Mutations in a minibinder against a CYTH domain-containing protein

The target was a CYTH domain-containing protein from Pseudomonadota.

Target sequence: MGVEIERKFLVIGEEWKTLARPVLMRQAYLSSSPERVVRVRIEGELAYLTIKSANQGISRSEWEYAIPVNDAQEMLASVCEQPIIEKLRYRISYGDHLWELDEFLGENADLCIAEIELSSEQEAFLRPAWLGSEVSHDHRYANARLFKHPYSRW

Starting binder, 63 residues: RRRFDSPADARLLARVLMRAFERAAQNGRSGKNGRALVDAFLYLTRNRELAERFIRYVRRRRR

The two are predicted to dock like this:
């Protein structure tokens, strides 16, 4: 178990796309409810099942379990809510922090979100030039919410 | 639409969560990680009988 503390930002421009090789992620939800998220995700040749508690500000409890890729594929095909979310994740180092930039595909196309996971809510970080407006508290940008109300329909 | 109405879907969920538990137990993480899986199973299925079977499986693996 761990506590997830993260902040989310929109991004500026497209030059950041050259800063990393992306990994394709396919994910879907057994539960997308705000009080209990249960998510299956395939990233490259690895797969995970994730359980998240309700948010308290920018933090929430999180449990993550490695699962066989074949189990994840079977769940995505048969028991997860549809549609699945597909995105390209770029992992970009800047200063002493690792940024995760998601370029969404399909029904969320044209949406790009940068996330940074922090060790405390007050942790400082350097701002890269491609960092736009903070959207941490705009719940429309949560993956579980994009699942139910995709960007293409805003 | 109701979630996990099919017995086959409930069995798939149970298998995957059991394998997740077993992998976590191999790494010495069976305690608190097991509870989160049990709670998720109950939340998803809304089925006390199935959740009790899953709990019994988890307890046997600890012995």
């Amino acid at each position: 178990m761990g506590v997830e503390i993260e902040r989310k930002f929109l991004v500026i421009g497209e030059e950041w796309k050259t800063l990393a090789r992306p990994v394709l992620m396919r994910q879907a939800y057994l539960s997308s409810s705000p009080e209990r998220v249960v998510r299956v995700r395939i990233e490259g040749e690895l797969a995970y099942l994730t359980i998240k508690s309700a948010n308290q500000g920018i933090s929430r409890s999180e449990w993550e379990y490695a699962i066989p890729v074949n189990d994840a594929q079977e769940m995505l095909a048969s028991v997860c809510e549809q549609p699945i979310i597909e995105k390209l994740r770029y992992r970009i180092s800047y200063g002493d922090h690792l940024w995760e930039l998601d370029e969404f595909l399909g029904e969320n196309a044209d949406l790009c979100i940068a996330e940074i996971e922090l060790s405390s809510e007050q942790e400082a970080f350097l701002r890269p030039a491609w960092l736009g407006s903070e959207v941490s508290h705009d719940h429309r940008y949560a993956n579980a919410r994009l699942f139910k109300h995709p960007y293409s329909r805003w | 639409r109701r979630r996990f109405d099919s017995p086959a879907d409930a069995r798939l969920l149970a298998r995957v969560l059991m394998r997740a538990f077993e992998r976590a137990a191999q790494n010495g993480r069976s305690g608190k990680n097991g509870r989160a899986l049990v709670d998720a199973f109950l939340y998803l299925t809304r089925n006390r009988e199935l959740a009790e079977r899953f709990i019994r499986y988890v307890r046997r693996r600890r012995r």

All structures and effects on binding described here were computed, and none was measured.

Step 1. The binder mutations D9→N, A20→R and L37→P were predicted to be severely damaging. In the starting design, D9 on helix 1 lay against target V79, while A20 on helix 1 and L37 on helix 2 both met target Y65. The variant could not be placed reliably on the target. Proline lacks the amide hydrogen that a helix needs, and arginine is far larger than alanine, so either may have disturbed the packing around Y65. The starting design remained the running best.

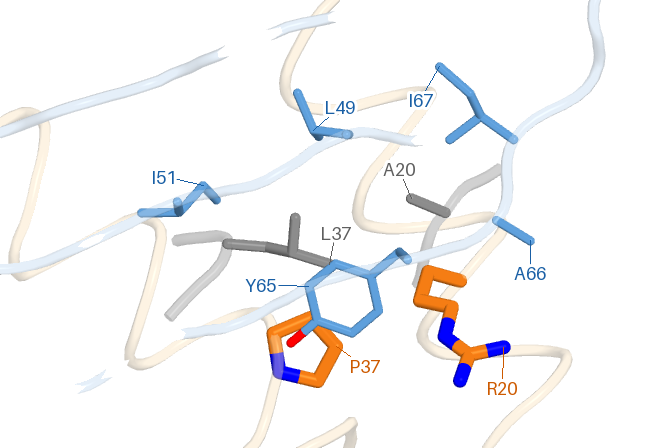
A20→R and L37→P near target L49, I51, Y65 and I67, with old side chains in gray, new ones in orange and target residues in blue. These views use one predicted model apiece and draw its polar contacts as dashes; the discussion ignores those that don't recur across predictions.

Step 2. With R3→H, L12→I, N33→E and A36→I, the binder underperformed the starting design in silico. On helix 1, I12 kept the contact of L12 with target E74 but lost the one with V79. On helix 2, E33 still hydrogen-bonded to target Y65, though no longer through the backbone, and I36 reached target I51 as well as W63. Loop position 3 made no lasting contact in either form. Binder R23 also left target P68, and binder D39 lost its backbone hydrogen bond to target R36. These losses may have outweighed the added packing at position 36, and the set was dropped.

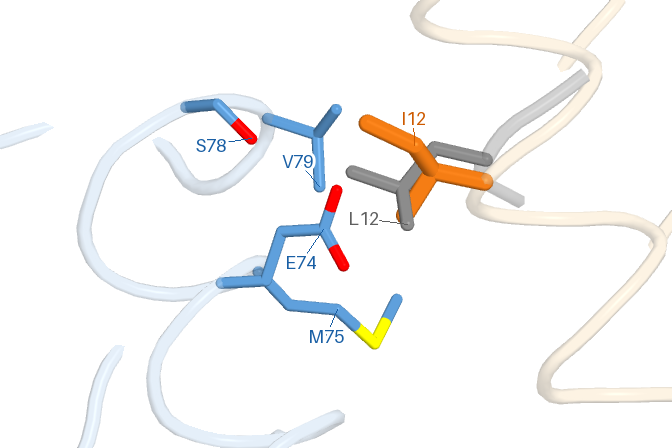
L12→I beside target E74, M75, S78 and V79.

Step 3. The combination F4→H, L17→H, R19→I and L37→W was strongly disfavored by the calculation, which found no dependable binding mode. Binder F4, in the N-terminal loop, had covered target L30 and V79, and L17 on helix 1 had met target L49. Histidine probably suited these hydrocarbon surfaces less well. Isoleucine could not keep the salt bridge from R19 to target D71, and tryptophan may have been too large for the place of L37 against target Y65. None of the mutations was retained.

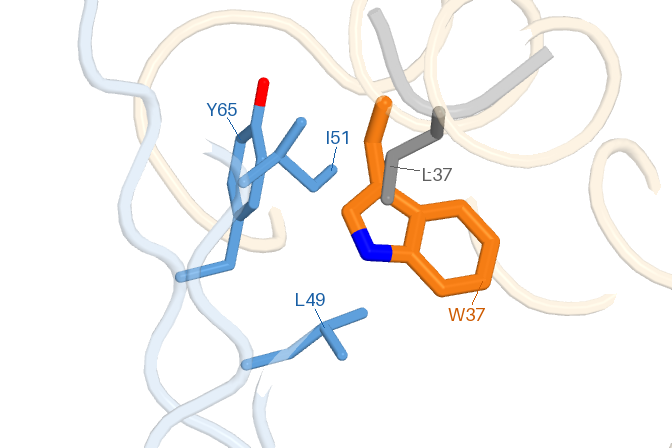
L37→W with target L49, I51 and Y65.

Step 4. A variant carrying L17→F, R19→Q, A36→L and A40→T was predicted to bind better than the starting design. On helix 2, A36 had touched only target W63, whereas L36 also reached I51. A40 had touched only target I51, whereas T40 added packing with V38 and R36 and a hydrogen bond to R36. On helix 1, F17 kept the contact with target L49, and Q19 gave up the salt bridge to target D71 and lay against P68. Binder R23 moved away from target I67 and P68, and N33 exchanged its backbone hydrogen bond to target Y65 for another hydrogen bond to that residue. Fuller coverage of the target's hydrophobic strands is a plausible source of the gain, although no mutation was tested alone. This variant became the running best.

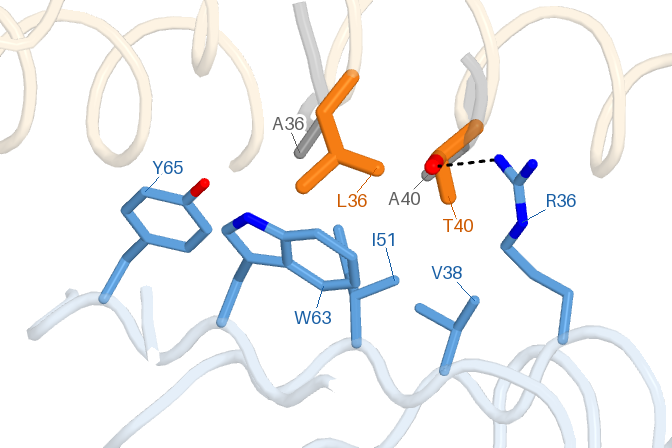
A40→T and A36→L against target R36, V38, I51, W63 and Y65.

Step 5. Introducing D9→S, L12→H, F17→W and T40→S gave a design expected to be a much weaker binder, with no well-defined complex. In the running best, D9 touched target V79, L12 lay along E74, M75 and V79 of the same target helix, and F17 met L49. Histidine made position 12 more polar, and tryptophan enlarged position 17. Serine kept the hydroxyl of T40 but lacked its methyl group, which may have supplied packing near target V38 and I51. The mutations were discarded.

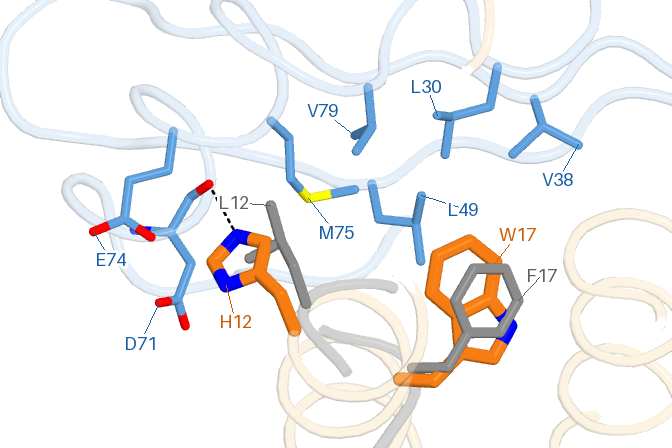
L12→H and F17→W among target L30, V38, L49, E74, M75 and V79.

Step 6. R3→I, F17→W and Q19→H together were predicted to bind worse and were not kept. In the running best, binder R3 formed a salt bridge with target E81 and a hydrogen bond to the backbone of L30; I3 replaced these with a contact to V79. W17 extended beyond target L49 to L30 and V38, and H19 stayed against P68. Binder L12 gained a contact with target D71, while Y43 lost its hydrogen bond to target E35. Tryptophan could therefore be accommodated at position 17, but the set as a whole fell short, perhaps because of the lost polar interactions.

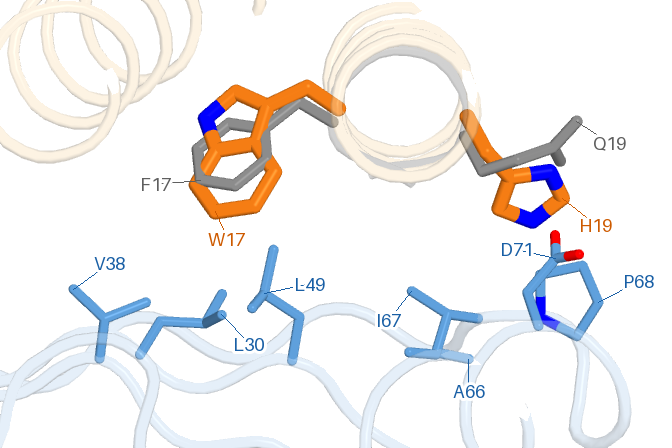
F17→W and Q19→H with target L30, V38, L49, I67, P68 and D71.

Step 7. The helix 2 mutations N33→V, T40→Y and L44→N underperformed by a wide margin in silico and left the binder's position uncertain. Valine had no side-chain group to continue the hydrogen bond from N33 to target Y65. Tyrosine probably crowded the site that T40 occupied among target R36, V38 and I51. Asparagine put a polar amide where L44 had covered target L30, S31 and V38. The running best was unchanged.

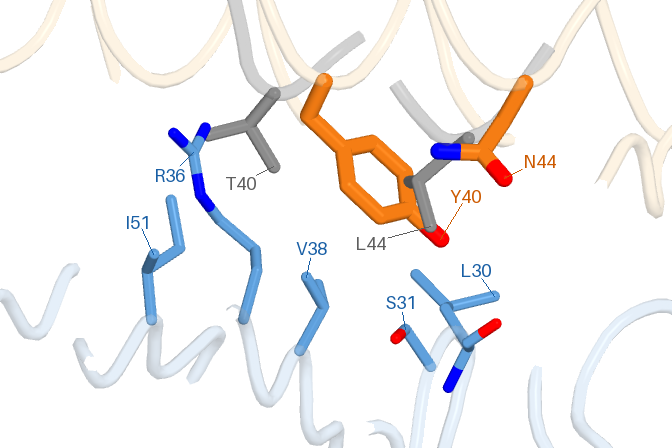
T40→Y and L44→N, overlaid on the earlier design's pose, near target L30, S31, R36, V38 and I51.

Step 8. For F4→L, L12→Q, Q19→M and L44→M, the prediction was much weaker binding. No credible complex emerged, so only the original contacts were informative. Binder F4 and L44 had both touched target L30, and their replacements were still hydrophobic, while Q19 had rested on target P68. The sharpest chemical change at a hydrophobic contact was L12→Q, which brought an amide toward target M75 and V79. It is a reasonable suspect, though it was not isolated, and the whole set was rejected.

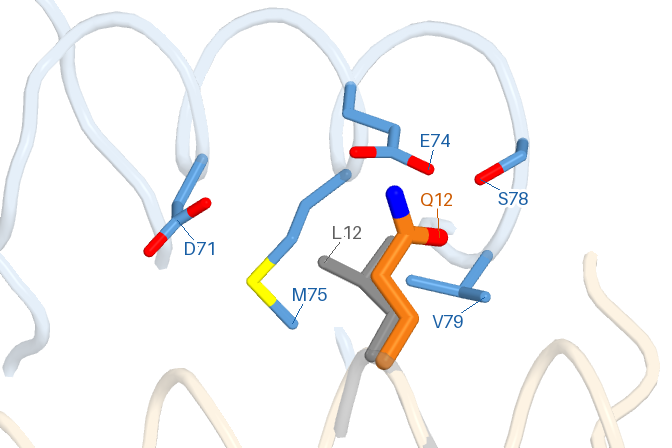
L12→Q, overlaid on the earlier design's pose, beside target D71, E74, M75, S78 and V79.

Step 9. The calculation heavily disfavored R15→N, A20→Y, R23→V and T40→Q, and gave them no trustworthy placement. On helix 1, R15 had formed salt bridges with target D71 and E74, and R23 had hydrogen-bonded to the backbone of target A66. Neutral asparagine and nonpolar valine could not reproduce these respective interactions. Tyrosine at position 20, facing target Y65, and glutamine at position 40, facing V38 and I51, may also have needed more room than was available. The set was not carried forward.

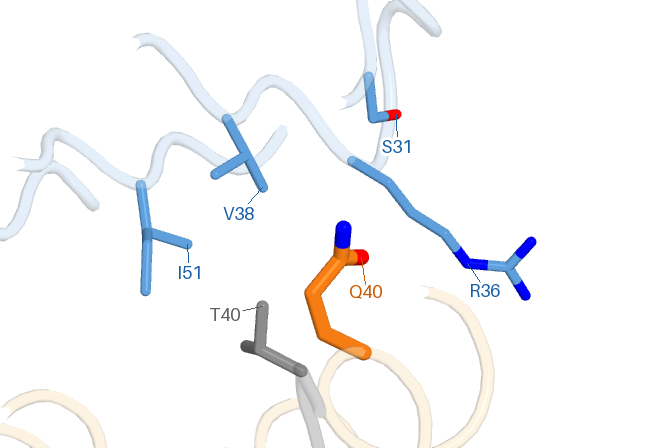
T40→Q with target S31, R36, V38 and I51.

Step 10. V16→N, R29→P and L36→A were predicted to be highly damaging and were likewise set aside. The model settled on no clear arrangement of the two proteins. Binder V16 had sat against target I67, D71 and M75, a largely nonpolar site where an amide would probably be costly to bury. R29 only grazed target M1, but proline could have affected the backbone of helix 2. Alanine at position 36 reversed the extension toward target I51, although the starting design had formed an interface with that same residue.

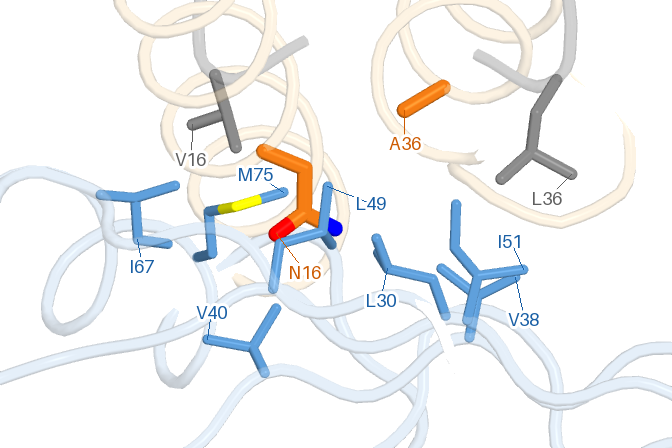
V16→N and L36→A, overlaid on the earlier design's pose, among target V38, L49, I51, I67 and M75.

Step 11. A binder with D9→L, R15→K, F17→K and L36→A was expected to be far weaker than the running best, and its docking was unresolved. Leucine was a chemically reasonable neighbor for target V79, and lysine at position 15 preserved the positive charge facing target D71 and E74. F17→K, however, placed a charge where a ring had met target L49. That mismatch, perhaps with reduced coverage of target I51 by A36, could explain the result. The running best stood.

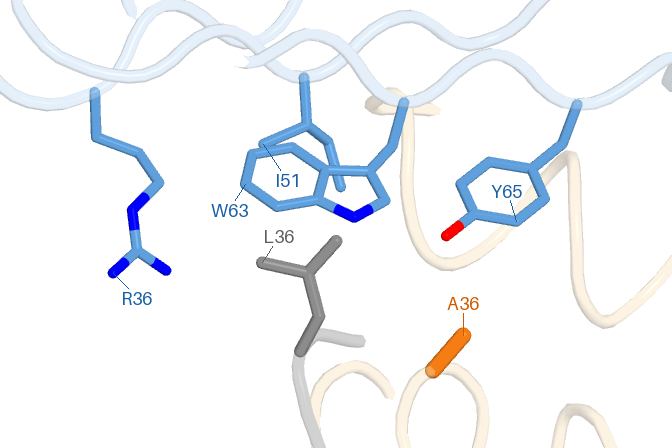
L36→A, overlaid on the earlier design's pose, near target R36, I51, W63 and Y65.

Step 12. L12→Y, F17→I, R29→Y and T40→E markedly underperformed in silico, again without a reliable complex, and were discarded. Tyrosine added bulk where L12 had fitted against target M75 and V79, and isoleucine changed the shape presented to target L49. Glutamate might have paired with target R36, but it also brought a charge close to the nonpolar V38 and I51. Binder R29 had made only marginal contact with target M1, so the contacts said little about its replacement.

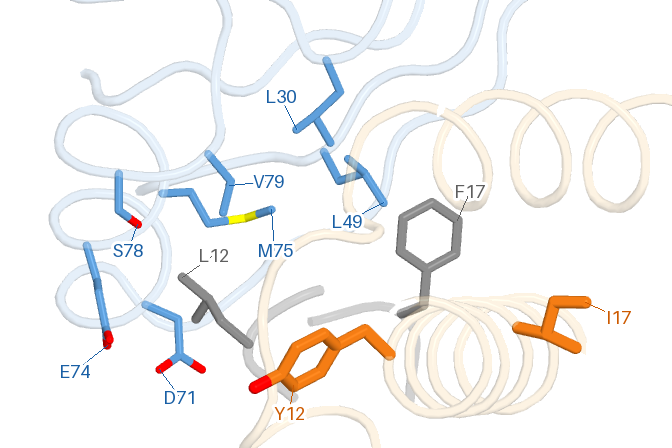
L12→Y and F17→I, overlaid on the earlier design's pose, with target L30, L49, E74, M75 and V79.

Step 13. The mutations F4→I, D9→K and Y43→M were predicted to be advantageous. K9 kept the contact of D9 with target V79 and added a hydrogen bond to the backbone of S78. Lysine offers a long hydrocarbon stem and a terminal donor, and its charge may suit this acidic region better than that of aspartate. The other changes removed contacts: I4 touched target V79 but no longer L30, and M43 stayed against target R36 without the hydrogen bonds of Y43 to target S33 and E35. Binder V16 also lost touch with target D71, and L44 with V38. The contacts thus explained the gain only in part, and it could not be assigned to K9 alone. This design became the running best.

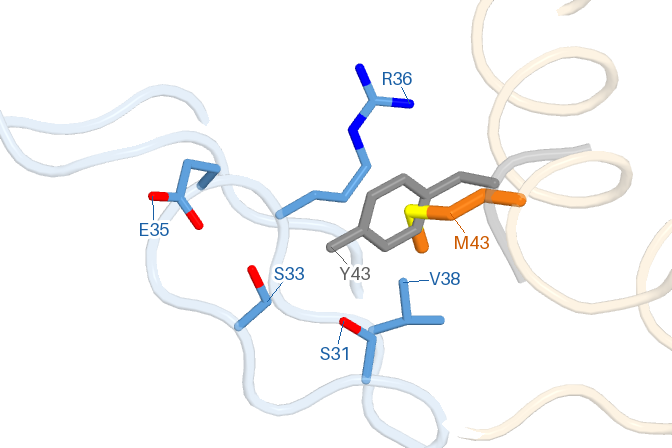
Y43→M beside target S31, S33, E35, R36 and V38.

Step 14. With L12→K, Q19→Y and N33→Y, the design was predicted to bind much worse, despite several new contacts. K12 formed a salt bridge with target E74 but gave up the packing of L12 with M75 and V79. Y19 touched target I67 as well as P68, and binder V16 regained D71. Y33 left target Y65 for M1 and W63, hydrogen-bonding to the backbone of M1. The new interactions apparently did not make up for those lost at M75, V79 and Y65, and the mutations were not adopted.

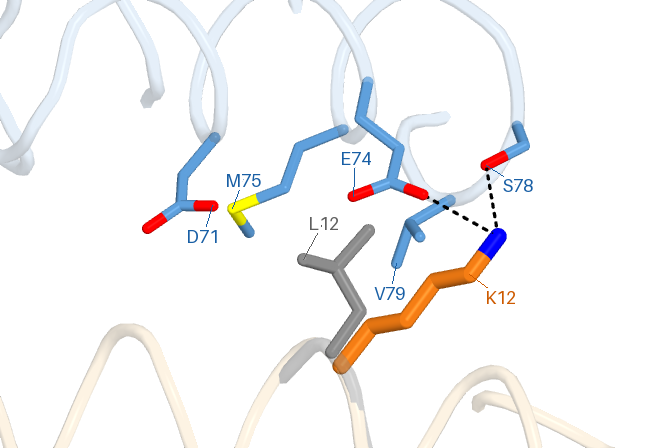
L12→K facing target D71, E74, M75, S78 and V79.

Step 15. The set Q19→L, L36→F, L37→Q and L44→T was strongly disfavored by the calculation and had no convincing bound position. Position 19 had touched target P68, and the other mutations altered the leucine face of helix 2. Phenylalanine may have fitted poorly against target I51 and W63, while glutamine and threonine offered less nonpolar surface to target Y65 and L30, respectively. The leucines and Q19 were retained.

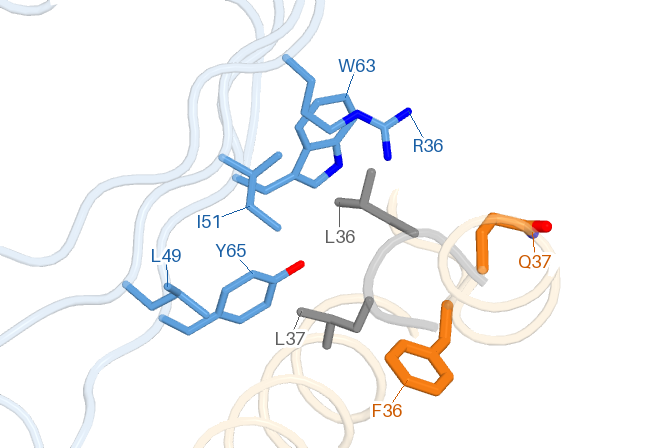
L36→F and L37→Q, overlaid on the earlier design's pose, near target L49, I51, W63 and Y65.

Step 16. R2→F, L12→I and L13→F gave a variant expected to be a weaker binder. In the N-terminal loop, R2 had touched target E81; F2 added L30, V79 and a backbone hydrogen bond to E81. On helix 1, I12 kept target E74, M75 and V79, and F13 kept L30. Binder R15 gained packing with target D71, and L44 with V38. However, I4 lost target V79, and K9 lost its hydrogen bond to S78. The new ring may have displaced existing interactions, but the contacts did not clearly account for the decline. The set was dropped.

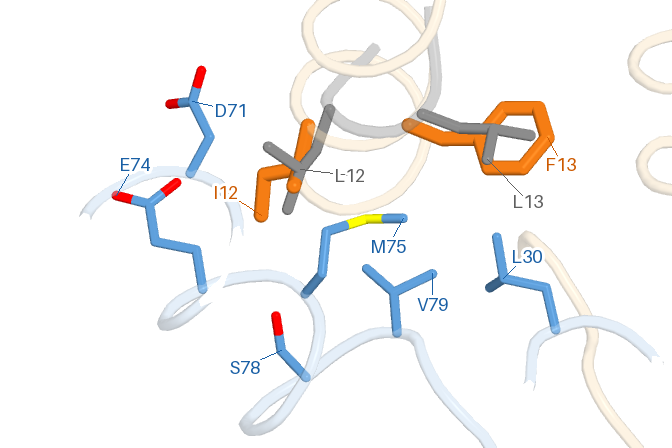
L12→I and L13→F with target L30, E74, M75 and V79.

Step 17. Combining R15→N, A24→W and R29→Y was predicted to be very damaging. N15 made no persistent target contact, so the salt bridges to D71 and E74 were gone. Binder A24 and R29 had only brushed target Y65 and M1, and their aromatic replacements found no stable partner. Binder N33 shifted its hydrogen bond from target Y65 to W63, and V16 regained D71, while L12 lost target V79 and T40 lost its packing with R36. Loss of the charge pairing was a likely contributor, and the running best was kept.

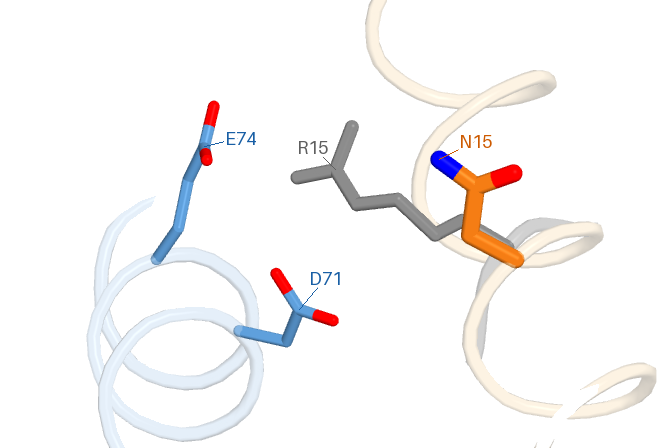
R15→N opposite target D71 and E74.

The best design overall came from step 13. It carried F4→I, D9→K, L17→F, R19→Q, A36→L, A40→T and Y43→M, had a confidently modelled interface, and far outperformed the starting design in silico.

Final binder: RRRIDSPAKARLLARVFMQAFERAAQNGRSGKNGRLLVDTFLMLTRNRELAERFIRYVRRRRR

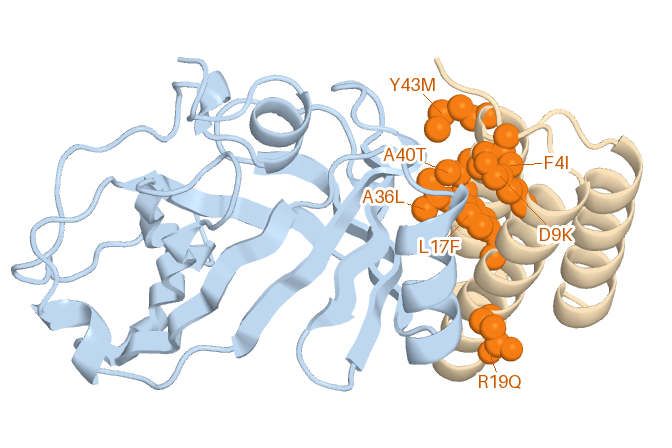
The whole final complex, with the target in pale blue, the binder in pale orange and side chains that differ from the start as orange spheres.

Because mutations were always made in groups, the preferences at single positions are inferences. On helix 1, the predictions favored hydrophobic side chains at positions 12, 13, 16 and 17: L12 against target M75 and V79, L13 against L30, V16 against I67 and M75, and F17 against L49. Around these, they favored R15 paired with target D71 and E74, K9 reaching the S78 backbone, R23 reaching the A66 backbone, and a small residue at position 20 against Y65. On helix 2, they favored leucines at positions 36, 37 and 44 to cover target I51, W63, Y65 and L30, along with N33 hydrogen-bonded to Y65. Compact T40 combined packing against target V38 and I51 with a hydrogen bond to R36. The polar contacts of binder R19 and Y43 could be given up in improved designs.

The calculations disfavored sets that put polar or charged residues at binder positions 12, 16, 17, 37 or 44, bulky residues at 20 or 40, or proline in helix 2, as well as those that replaced R15. They favored a closely fitted hydrophobic face with polar partners at its edges, and extra contacts elsewhere did not reliably compensate for disturbing it.